# A minibinder for bacterial diaminopimelate epimerase

The target is bacterial diaminopimelate epimerase.

Target sequence: MHFTKWHGLGNDFVIINSKTEPISDYRQQALAVCDRNFGIGADGLVVILPSDIADFKMRIFNSDGSEADMCGNATRCVARYLYETGLTDKTTITLDTLAGIITPELIFDQNTLATVKVDMGEPKLTRGETPMTGNAVEKTINAAIEVGGQTYRVTALSMGNPHCVIFVDDVAAVDLAAIGPKIETHALFPRKTNVEFIQVVDRQTLRMRVWERGAGITKACGTGASAALVAAVLNGHTDRQATVKLDGGDLFIHWADNNHIYKSGPAVEVFRGEYLL

Starting binder sequence: MILEVRSEGGYKYSLIKDVVKAEAIFTDEEDRLELTTSRGSRLILELTRENVESVLRQFEEQQ

Co-folded model of the target and the binder:
Amino acid sequence: MHFTKWHGLGNDFVIINSKTEPISDYRQQALAVCDRNFGIGADGLVVILPSDIADFKMRIFNSDGSEADMCGNATRCVARYLYETGLTDKTTITLDTLAGIITPELIFDQNTLATVKVDMGEPKLTRGETPMTGNAVEKTINAAIEVGGQTYRVTALSMGNPHCVIFVDDVAAVDLAAIGPKIETHALFPRKTNVEFIQVVDRQTLRMRVWERGAGITKACGTGASAALVAAVLNGHTDRQATVKLDGGDLFIHWADNNHIYKSGPAVEVFRGEYLL
Amino acid sequence: MILEVRSEGGYKYSLIKDVVKAEAIFTDEEDRLELTTSRGSRLILELTRENVESVLRQFEEQQ
Repeated sequence: MHFTKWHGLGNDFVIINSKTEPISDYRQQALAVCDRNFGIGADGLVVILPSDIADFKMRIFNSDGSEADMCGNATRCVARYLYETGLTDKTTITLDTLAGIITPELIFDQNTLATVKVDMGEPKLTRGETPMTGNAVEKTINAAIEVGGQTYRVTALSMGNPHCVIFVDDVAAVDLAAIGPKIETHALFPRKTNVEFIQVVDRQTLRMRVWERGAGITKACGTGASAALVAAVLNGHTDRQATVKLDGGDLFIHWADNNHIYKSGPAVEVFRGEYLL
Repeated sequence: MILEVRSEGGYKYSLIKDVVKAEAIFTDEEDRLELTTSRGSRLILELTRENVESVLRQFEEQQ
């Protein structure tokens, strides 16, 4: 099996082309190739397929064989893979996914591929859209909530999933494992929430730590970084664009005039080769 | 056994493999590393010569 291995912010993927690497069972193949001891080793297997409605179809299988709808780190890796392997000469690529059509754009600095930009959609700012309990049309900006006898100032929104953003002086001082699950499951969030602790470095720079809904502490969260930028703008901390520094690396977030959030981040080839059973 | 390579941009990637054999293949056109696991599976990697030599040194040091 010919493959190329990539990572985006430490989230690694094996990418294969279905036209050159025919596979009858993608779930079983993901279990085998993602194994870090006997396989290639990855967080997931990405399969590139033909599409009738987009430039390519992308399917993502987690290391446990389950299928993911979409992944922002995989999306950036696939966009770079398709261009660098010559499967397309387009710099704006449409991908057919279980989450719908997504449109990564390759960004060049002086003829060198610098980053991959993805449209994250529009932020949803009302309590009904987040979702949160209470008045459905009200926004939650720097609002007080009680968690375990402490008061937190939160800004909450949706990027297609719920986010609860909290500004602090020092993110390294936050006991995220202690407080994260309590906010995630707070009664105000009927579908739980992602929890972002944000340190404002300057008007163009945020530092983030995240407790992801159902996952715990993670090194990178693209929707979390998007929510953090929106919350920072709404609280007057940043301009409508900033770098969000994560444990896994940096994401550039832009809240554009069309109300769309654009996320730009790296995609890195690790190695390529052949895997033989 | 833990074997490490450097990717583009200096990122270190750990190859945590059950490796029983490692062999370099150097040609005029490409440099490759072949890893064989205890289960007989093979991983043939296209790497820089520096990375191939580094992984071979790591493998020999862990024998």

All structures here are computed, and every effect on binding reflects a prediction model's assessment of the interface, not a measurement.

## Strand 5 and the loop after strand 2

The starting binder is the first template. Ile44Pro alters its strand 5, where Ile44 makes a backbone-to-backbone hydrogen bond with target Glu274. Predicted binding is far weaker, and the variant has no reliable placement on the target. Proline lacks a backbone NH and fits poorly in strands, so it probably disrupts the pairing between the chains.

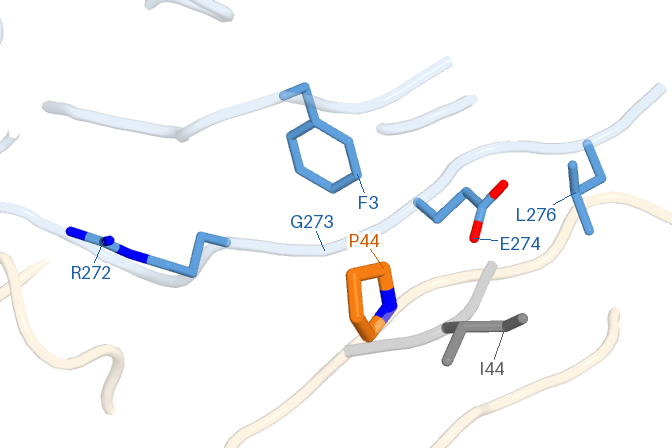
Ile44Pro, overlaid on the template's pose near target Glu274 and Leu276, with the old side chain gray, the new one orange and target residues blue. The close-ups each come from a single predicted structure, whose polar contacts are dashed; a bond that most other predictions lack is treated as absent in the text.

The next variant combines Ile16Trp, Lys17Glu and Leu43Phe. In the binder's loop, Ile16 grazes target Arg36 and Asn37, while Lys17 hydrogen-bonds to the backbone of target Gly39 and Ile40. Leu43, on strand 5, rests against target Phe3 and Tyr275. The variant underperforms in silico. Trp16 remains peripheral, Glu17 has no lasting contact, and Phe43 meets Ile40 and Tyr275 but misses Phe3. Either the lost lysine bonds or the altered packing could be responsible.

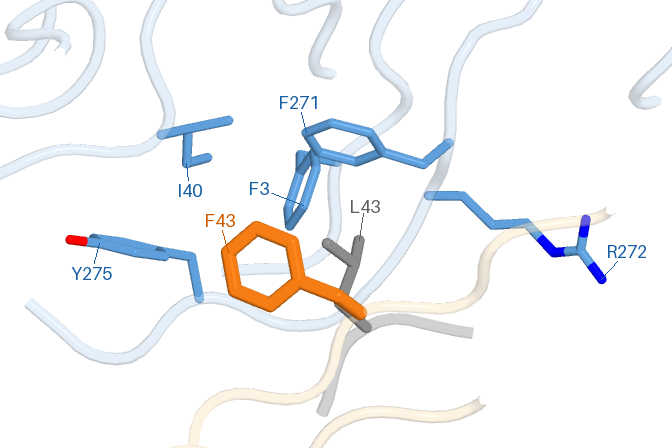
Leu43Phe, with the template overlaid on the variant's pose, among target Phe3, Ile40 and Tyr275.

Arg42Thr, Leu43Lys and Leu45Phe all fall on strand 5. Arg42 pairs its backbone with target Leu276, Leu43 touches target Phe3 and Tyr275, and Leu45 leans on target Phe271. Together they are predicted to destabilize the complex severely, and no dependable pose emerges. Burying a charged lysine among aromatic rings is a plausible cause, though the mutations cannot be separated.

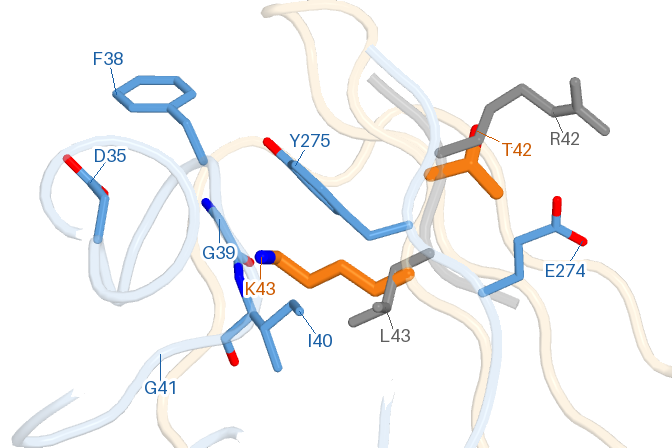
Leu43Lys and Arg42Thr, overlaid on the template's pose near target Phe38, Ile40 and Tyr275.

## Strands 1 and 2 and their neighbors

Ser7Ala changes a strand 1 residue that sits against target Val270. This variant is expected to be a stronger binder and becomes the template. Ala7 keeps the contact, and binder Tyr11 now reaches Val270 too. A methyl group probably suits the nonpolar valine better than a hydroxyl, which is costly to bury without a partner.

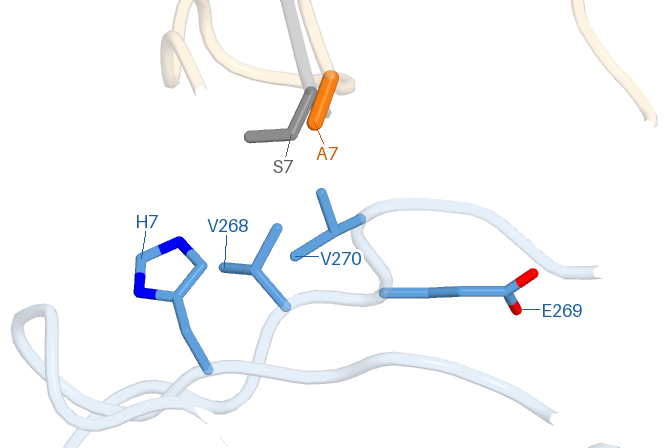
Ser7Ala beside target His7, Val268 and Val270.

Tyr11Asp, Arg39Asp and Ile44Leu come next. Tyr11, on strand 2, covers target His7 and Val270, the loop residue Arg39 lies against target Phe38, and Ile44 holds the backbone bond to target Glu274. Predicted binding is much weaker, with no trustworthy pose. Leucine can still make that bond, so suspicion falls on the aspartates, which offer short, charged side chains to largely nonpolar surfaces.

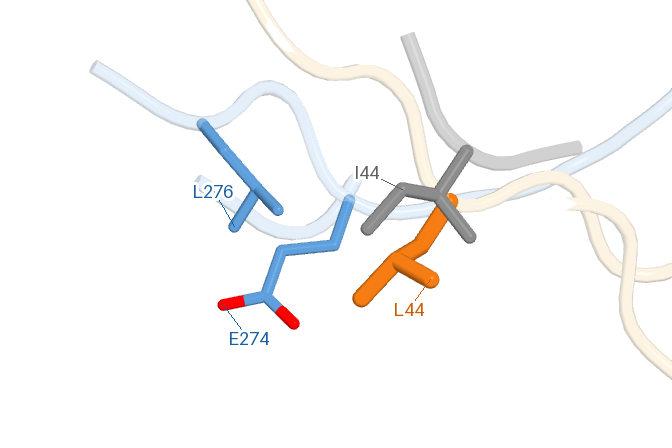
Ile44Leu beside target Glu274 and Leu276.

## Strand 5 along the target's C-terminus

Ser41Gln and Glu46Phe act at opposite ends of strand 5. Ser41 hydrogen-bonds to the backbone of target Phe38 and nestles against Tyr275 and Leu277, while Glu46 pairs its backbone with target Arg272. The combination is predicted to impair binding. Phe46 preserves the pairing, but Gln41 loses its hydrogen bond and only skims the surface, and binder Asp18 and Thr37 stop packing against Phe38. Glutamine may be too long for the serine's niche, although neither mutation is tested alone.

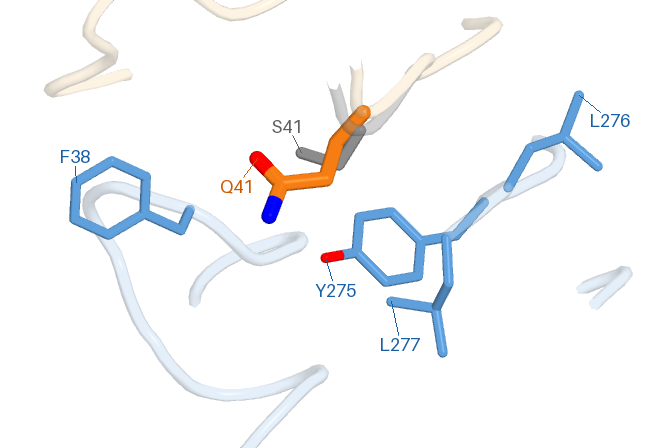
Ser41Gln among target Phe38, Tyr275, Leu276 and Leu277.

Leu43Met replaces a leucine that, in this template, contacts target Phe3, Ile40 and Tyr275. The variant is expected to be a weaker binder. Met43 retains Ile40 and Tyr275 but loses Phe3, suggesting that this pocket needs leucine's branched shape as well as its hydrophobicity.

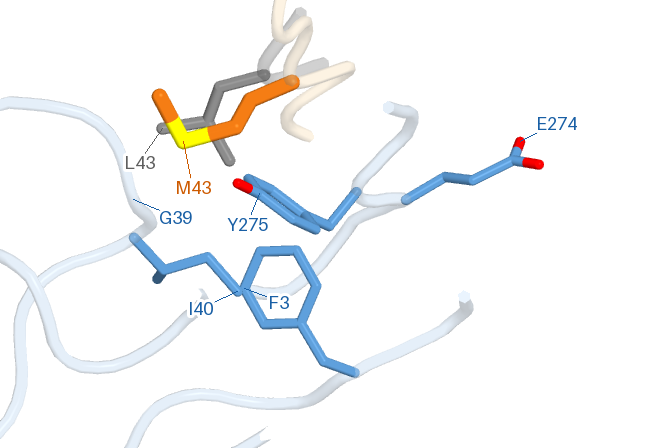
Leu43Met among target Phe3, Ile40 and Tyr275.

Leu43Phe, now on its own, puts a ring in the same pocket. It underperforms by a wide margin in silico. Phe43 also misses target Phe3 and extends toward Gly39. Elsewhere, binder Tyr13 leaves target Phe271 and binder Thr37 leaves target Phe38, so the bulky ring probably shifts how the whole binder sits.

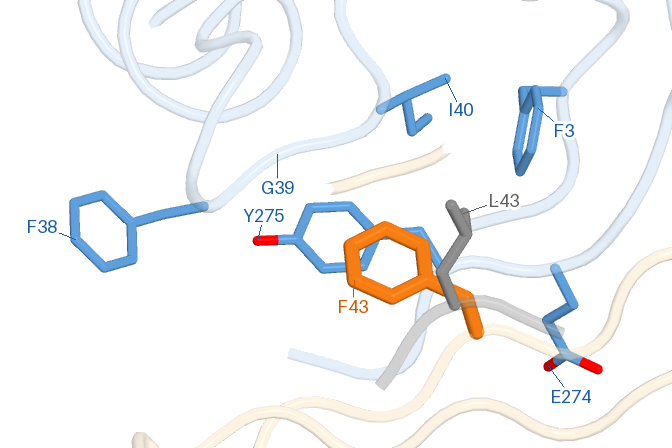
Leu43Phe among target Phe3, Gly39, Ile40 and Tyr275.

## The target's Arg36–Ile40 loop and nearby strands

Ile16Pro and Arg39Asn both change binder loops, where Ile16 touches target Asn37 and Arg39 touches target Phe38. The pair is predicted to stabilize the complex, and both are carried into the template. Asn39 keeps the Phe38 contact. Pro16 only brushes the target, but binder Lys17 and Asp18 gain backbone hydrogen bonds with target Arg36 and Asn37, respectively. Proline may hold the loop in a shape suited to pairing, though Asn39 could share the credit.

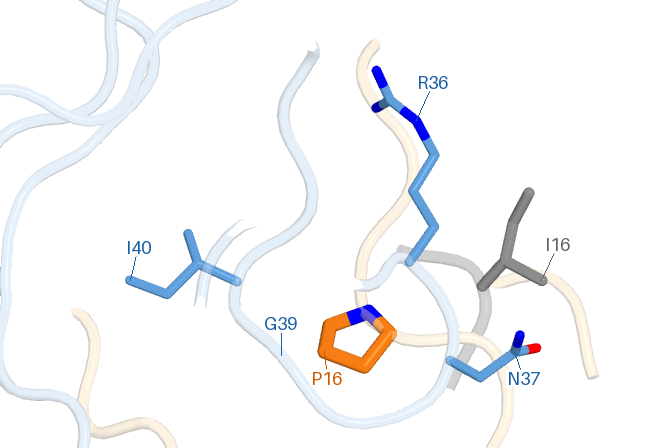
Ile16Pro near target Arg36, Asn37, Gly39 and Ile40.

Ala7Pro and Leu43Tyr alter the strand 1 contact with target Val270 and the strand 5 contact with target Phe3, Ile40 and Tyr275. Predicted binding drops sharply. Pro7 has no persistent contact, binder Val5 and Leu15 leave target Phe271, and binder Glu8 loses its salt bridge to target Arg80. Tyr43 gains a hydrogen bond to the backbone of target Phe38 but misses Phe3. A distorted strand and an oversized ring may both contribute.

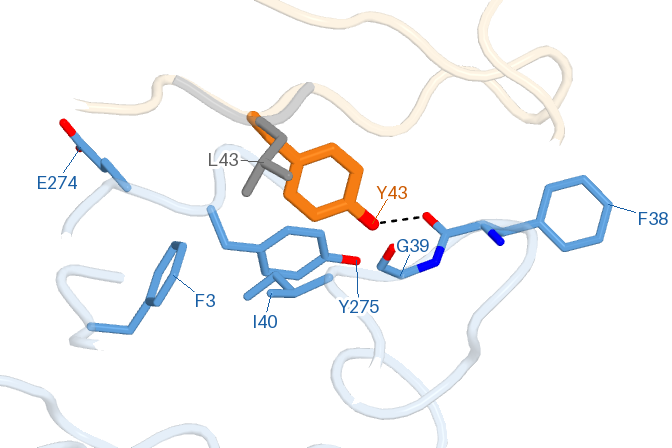
Leu43Tyr among target Phe3, Phe38, Ile40 and Tyr275.

Pro16Tyr and Ile44Tyr replace the proline that skirts target Arg36 and Asn37 and the isoleucine paired with target Glu274. The variant is expected to be a far weaker binder, and its position on the target is unresolved. Without contacts to inspect, a loosened loop and crowding beside strand 5 remain guesses.

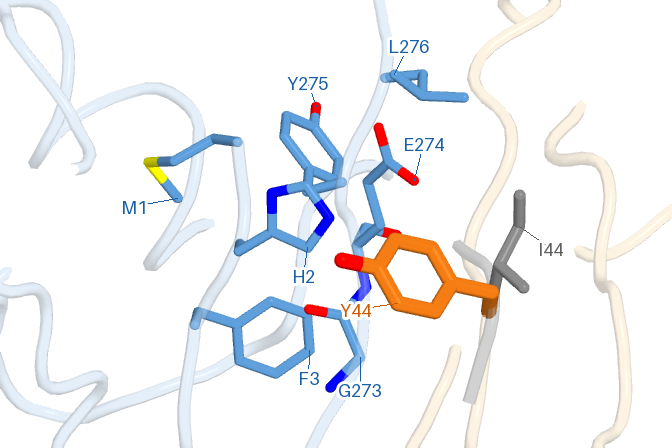
Ile44Tyr, overlaid on the template's pose near target His2, Glu274 and Leu276.

## Around target Arg80, Phe38 and His7

Glu8Gln accompanies Ser38Gln. Glu8, on strand 1, forms the salt bridge with target Arg80 and touches target Val268, while the binder's loop residue Ser38 just grazes target Phe38. The pair is predicted to impair binding. Gln38 is as marginal as the serine, and neutral Gln8 keeps only faint contacts, making the lost charge pair the likelier explanation.

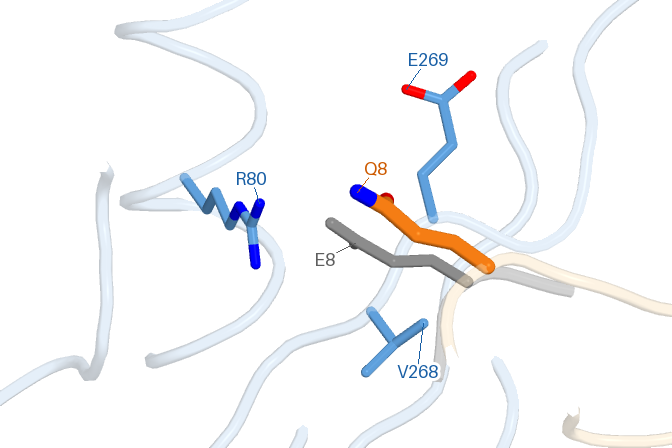
Glu8Gln beside target Arg80, Val268 and Glu269.

Asn39Leu makes the loop residue lying against target Phe38 nonpolar. Predicted binding is essentially unchanged, and the template keeps Asn39. Leu39 makes the same contact, so extra hydrophobicity seems to add little here.

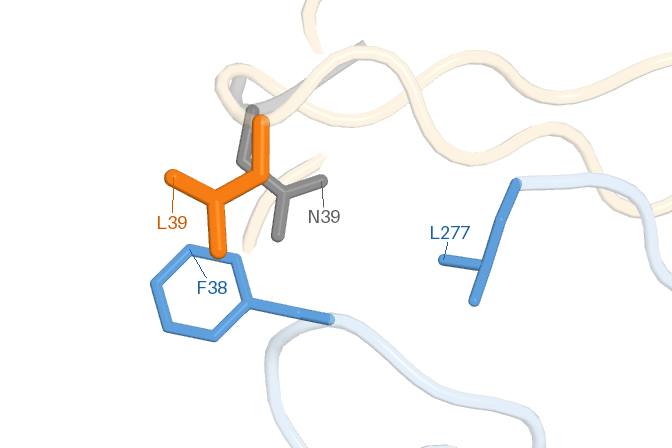
Asn39Leu beside target Phe38 and Leu277.

Tyr13Trp, Ser14Pro and Thr37Met arrive together. On strand 2, Tyr13 hydrogen-bonds to target His7 and touches Val270, while Ser14 has only slight contact with target Lys5. Thr37, on strand 4, meets target Phe38. This variant outperforms in silico and becomes the template. Trp13 spreads across target Lys5, His7, Gly10, Asp12 and Val270, and hydrogen-bonds to Asp12. Pro14 makes no stable contact, and Met37 stays against Phe38. The broad indole ring with its NH donor is an appealing explanation, but no variant isolates it.

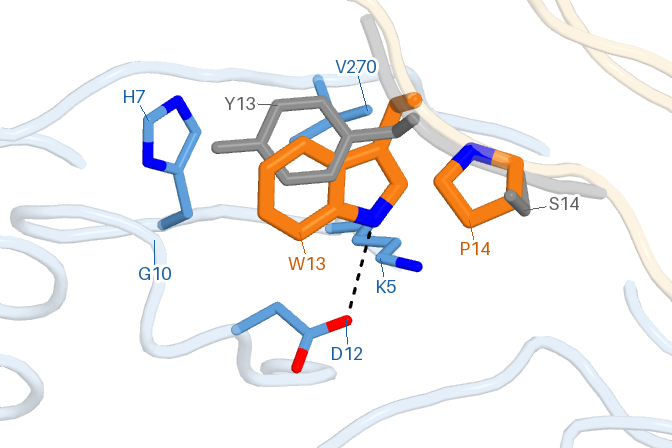
Tyr13Trp and Ser14Pro near target Lys5, His7, Gly10, Asp12 and Val270.

Asn39Gly and Leu43Phe change the loop contact with target Phe38 and the leucine seated among target Phe3, Ile40 and Tyr275. They are predicted to destabilize the complex greatly. Gly39 loses hold of the target, and Phe43 again misses Phe3. The binder's loop also slips, with Lys17 bonding to target Asn37 instead of Arg36 and Asp18 losing its backbone bond. Given its earlier showing alone, Leu43Phe may account for much of the loss.

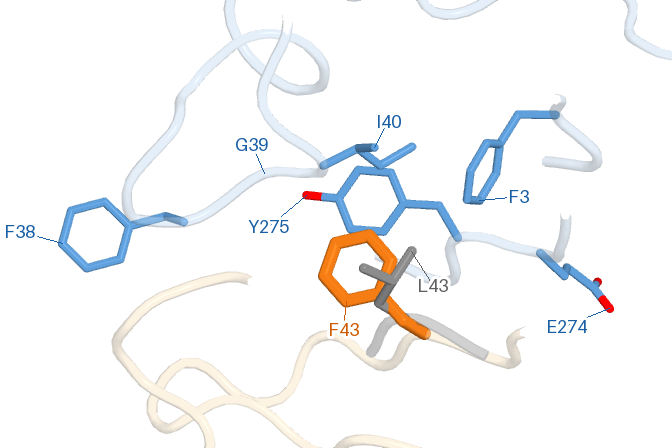
Leu43Phe among target Phe3, Phe38, Ile40 and Tyr275.

## What the target wants from a binder

The best design carries Ser7Ala, Tyr13Trp, Ser14Pro, Ile16Pro, Thr37Met and Arg39Asn. It far outperforms the starting binder in silico, with a confidently modelled interface.

Final binder sequence: MILEVRAEGGYKWPLPKDVVKAEAIFTDEEDRLELTMSNGSRLILELTRENVESVLRQFEEQQ

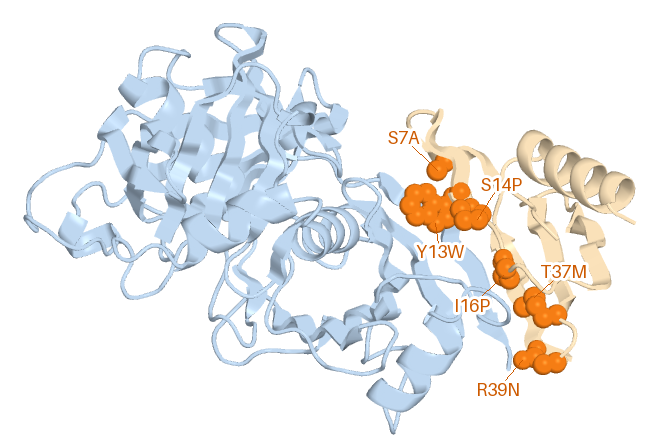
The final complex, with the target pale blue, the binder pale orange and side chains that differ from the start as orange spheres.

The predictions favor an intact strand 5, with binder residues 42, 44 and 46 pairing their backbones with target Leu276, Glu274 and Arg272. Leucine is preferred at 43, where every replacement with a modelled pose loses target Phe3. A small hydrogen-bonding serine appears to suit 41, and nonpolar Val5, Leu15 and Leu45 cover target Phe271.

On strands 1 and 2, the predictions favor alanine at 7 against target Val270, an acid at 8 for target Arg80, and aromatics at 11 and 13 around target His7. The best design also has proline at 16, beside the loop backbone that pairs with target Arg36 and Asn37, and uncharged side chains at 37 and 39 against target Phe38.

The clearest things to avoid are proline at 44 and methionine or an aromatic ring at 43. Evidence from combined mutations also argues against proline at 7, lysine at 43 and aspartate at 11 or 39.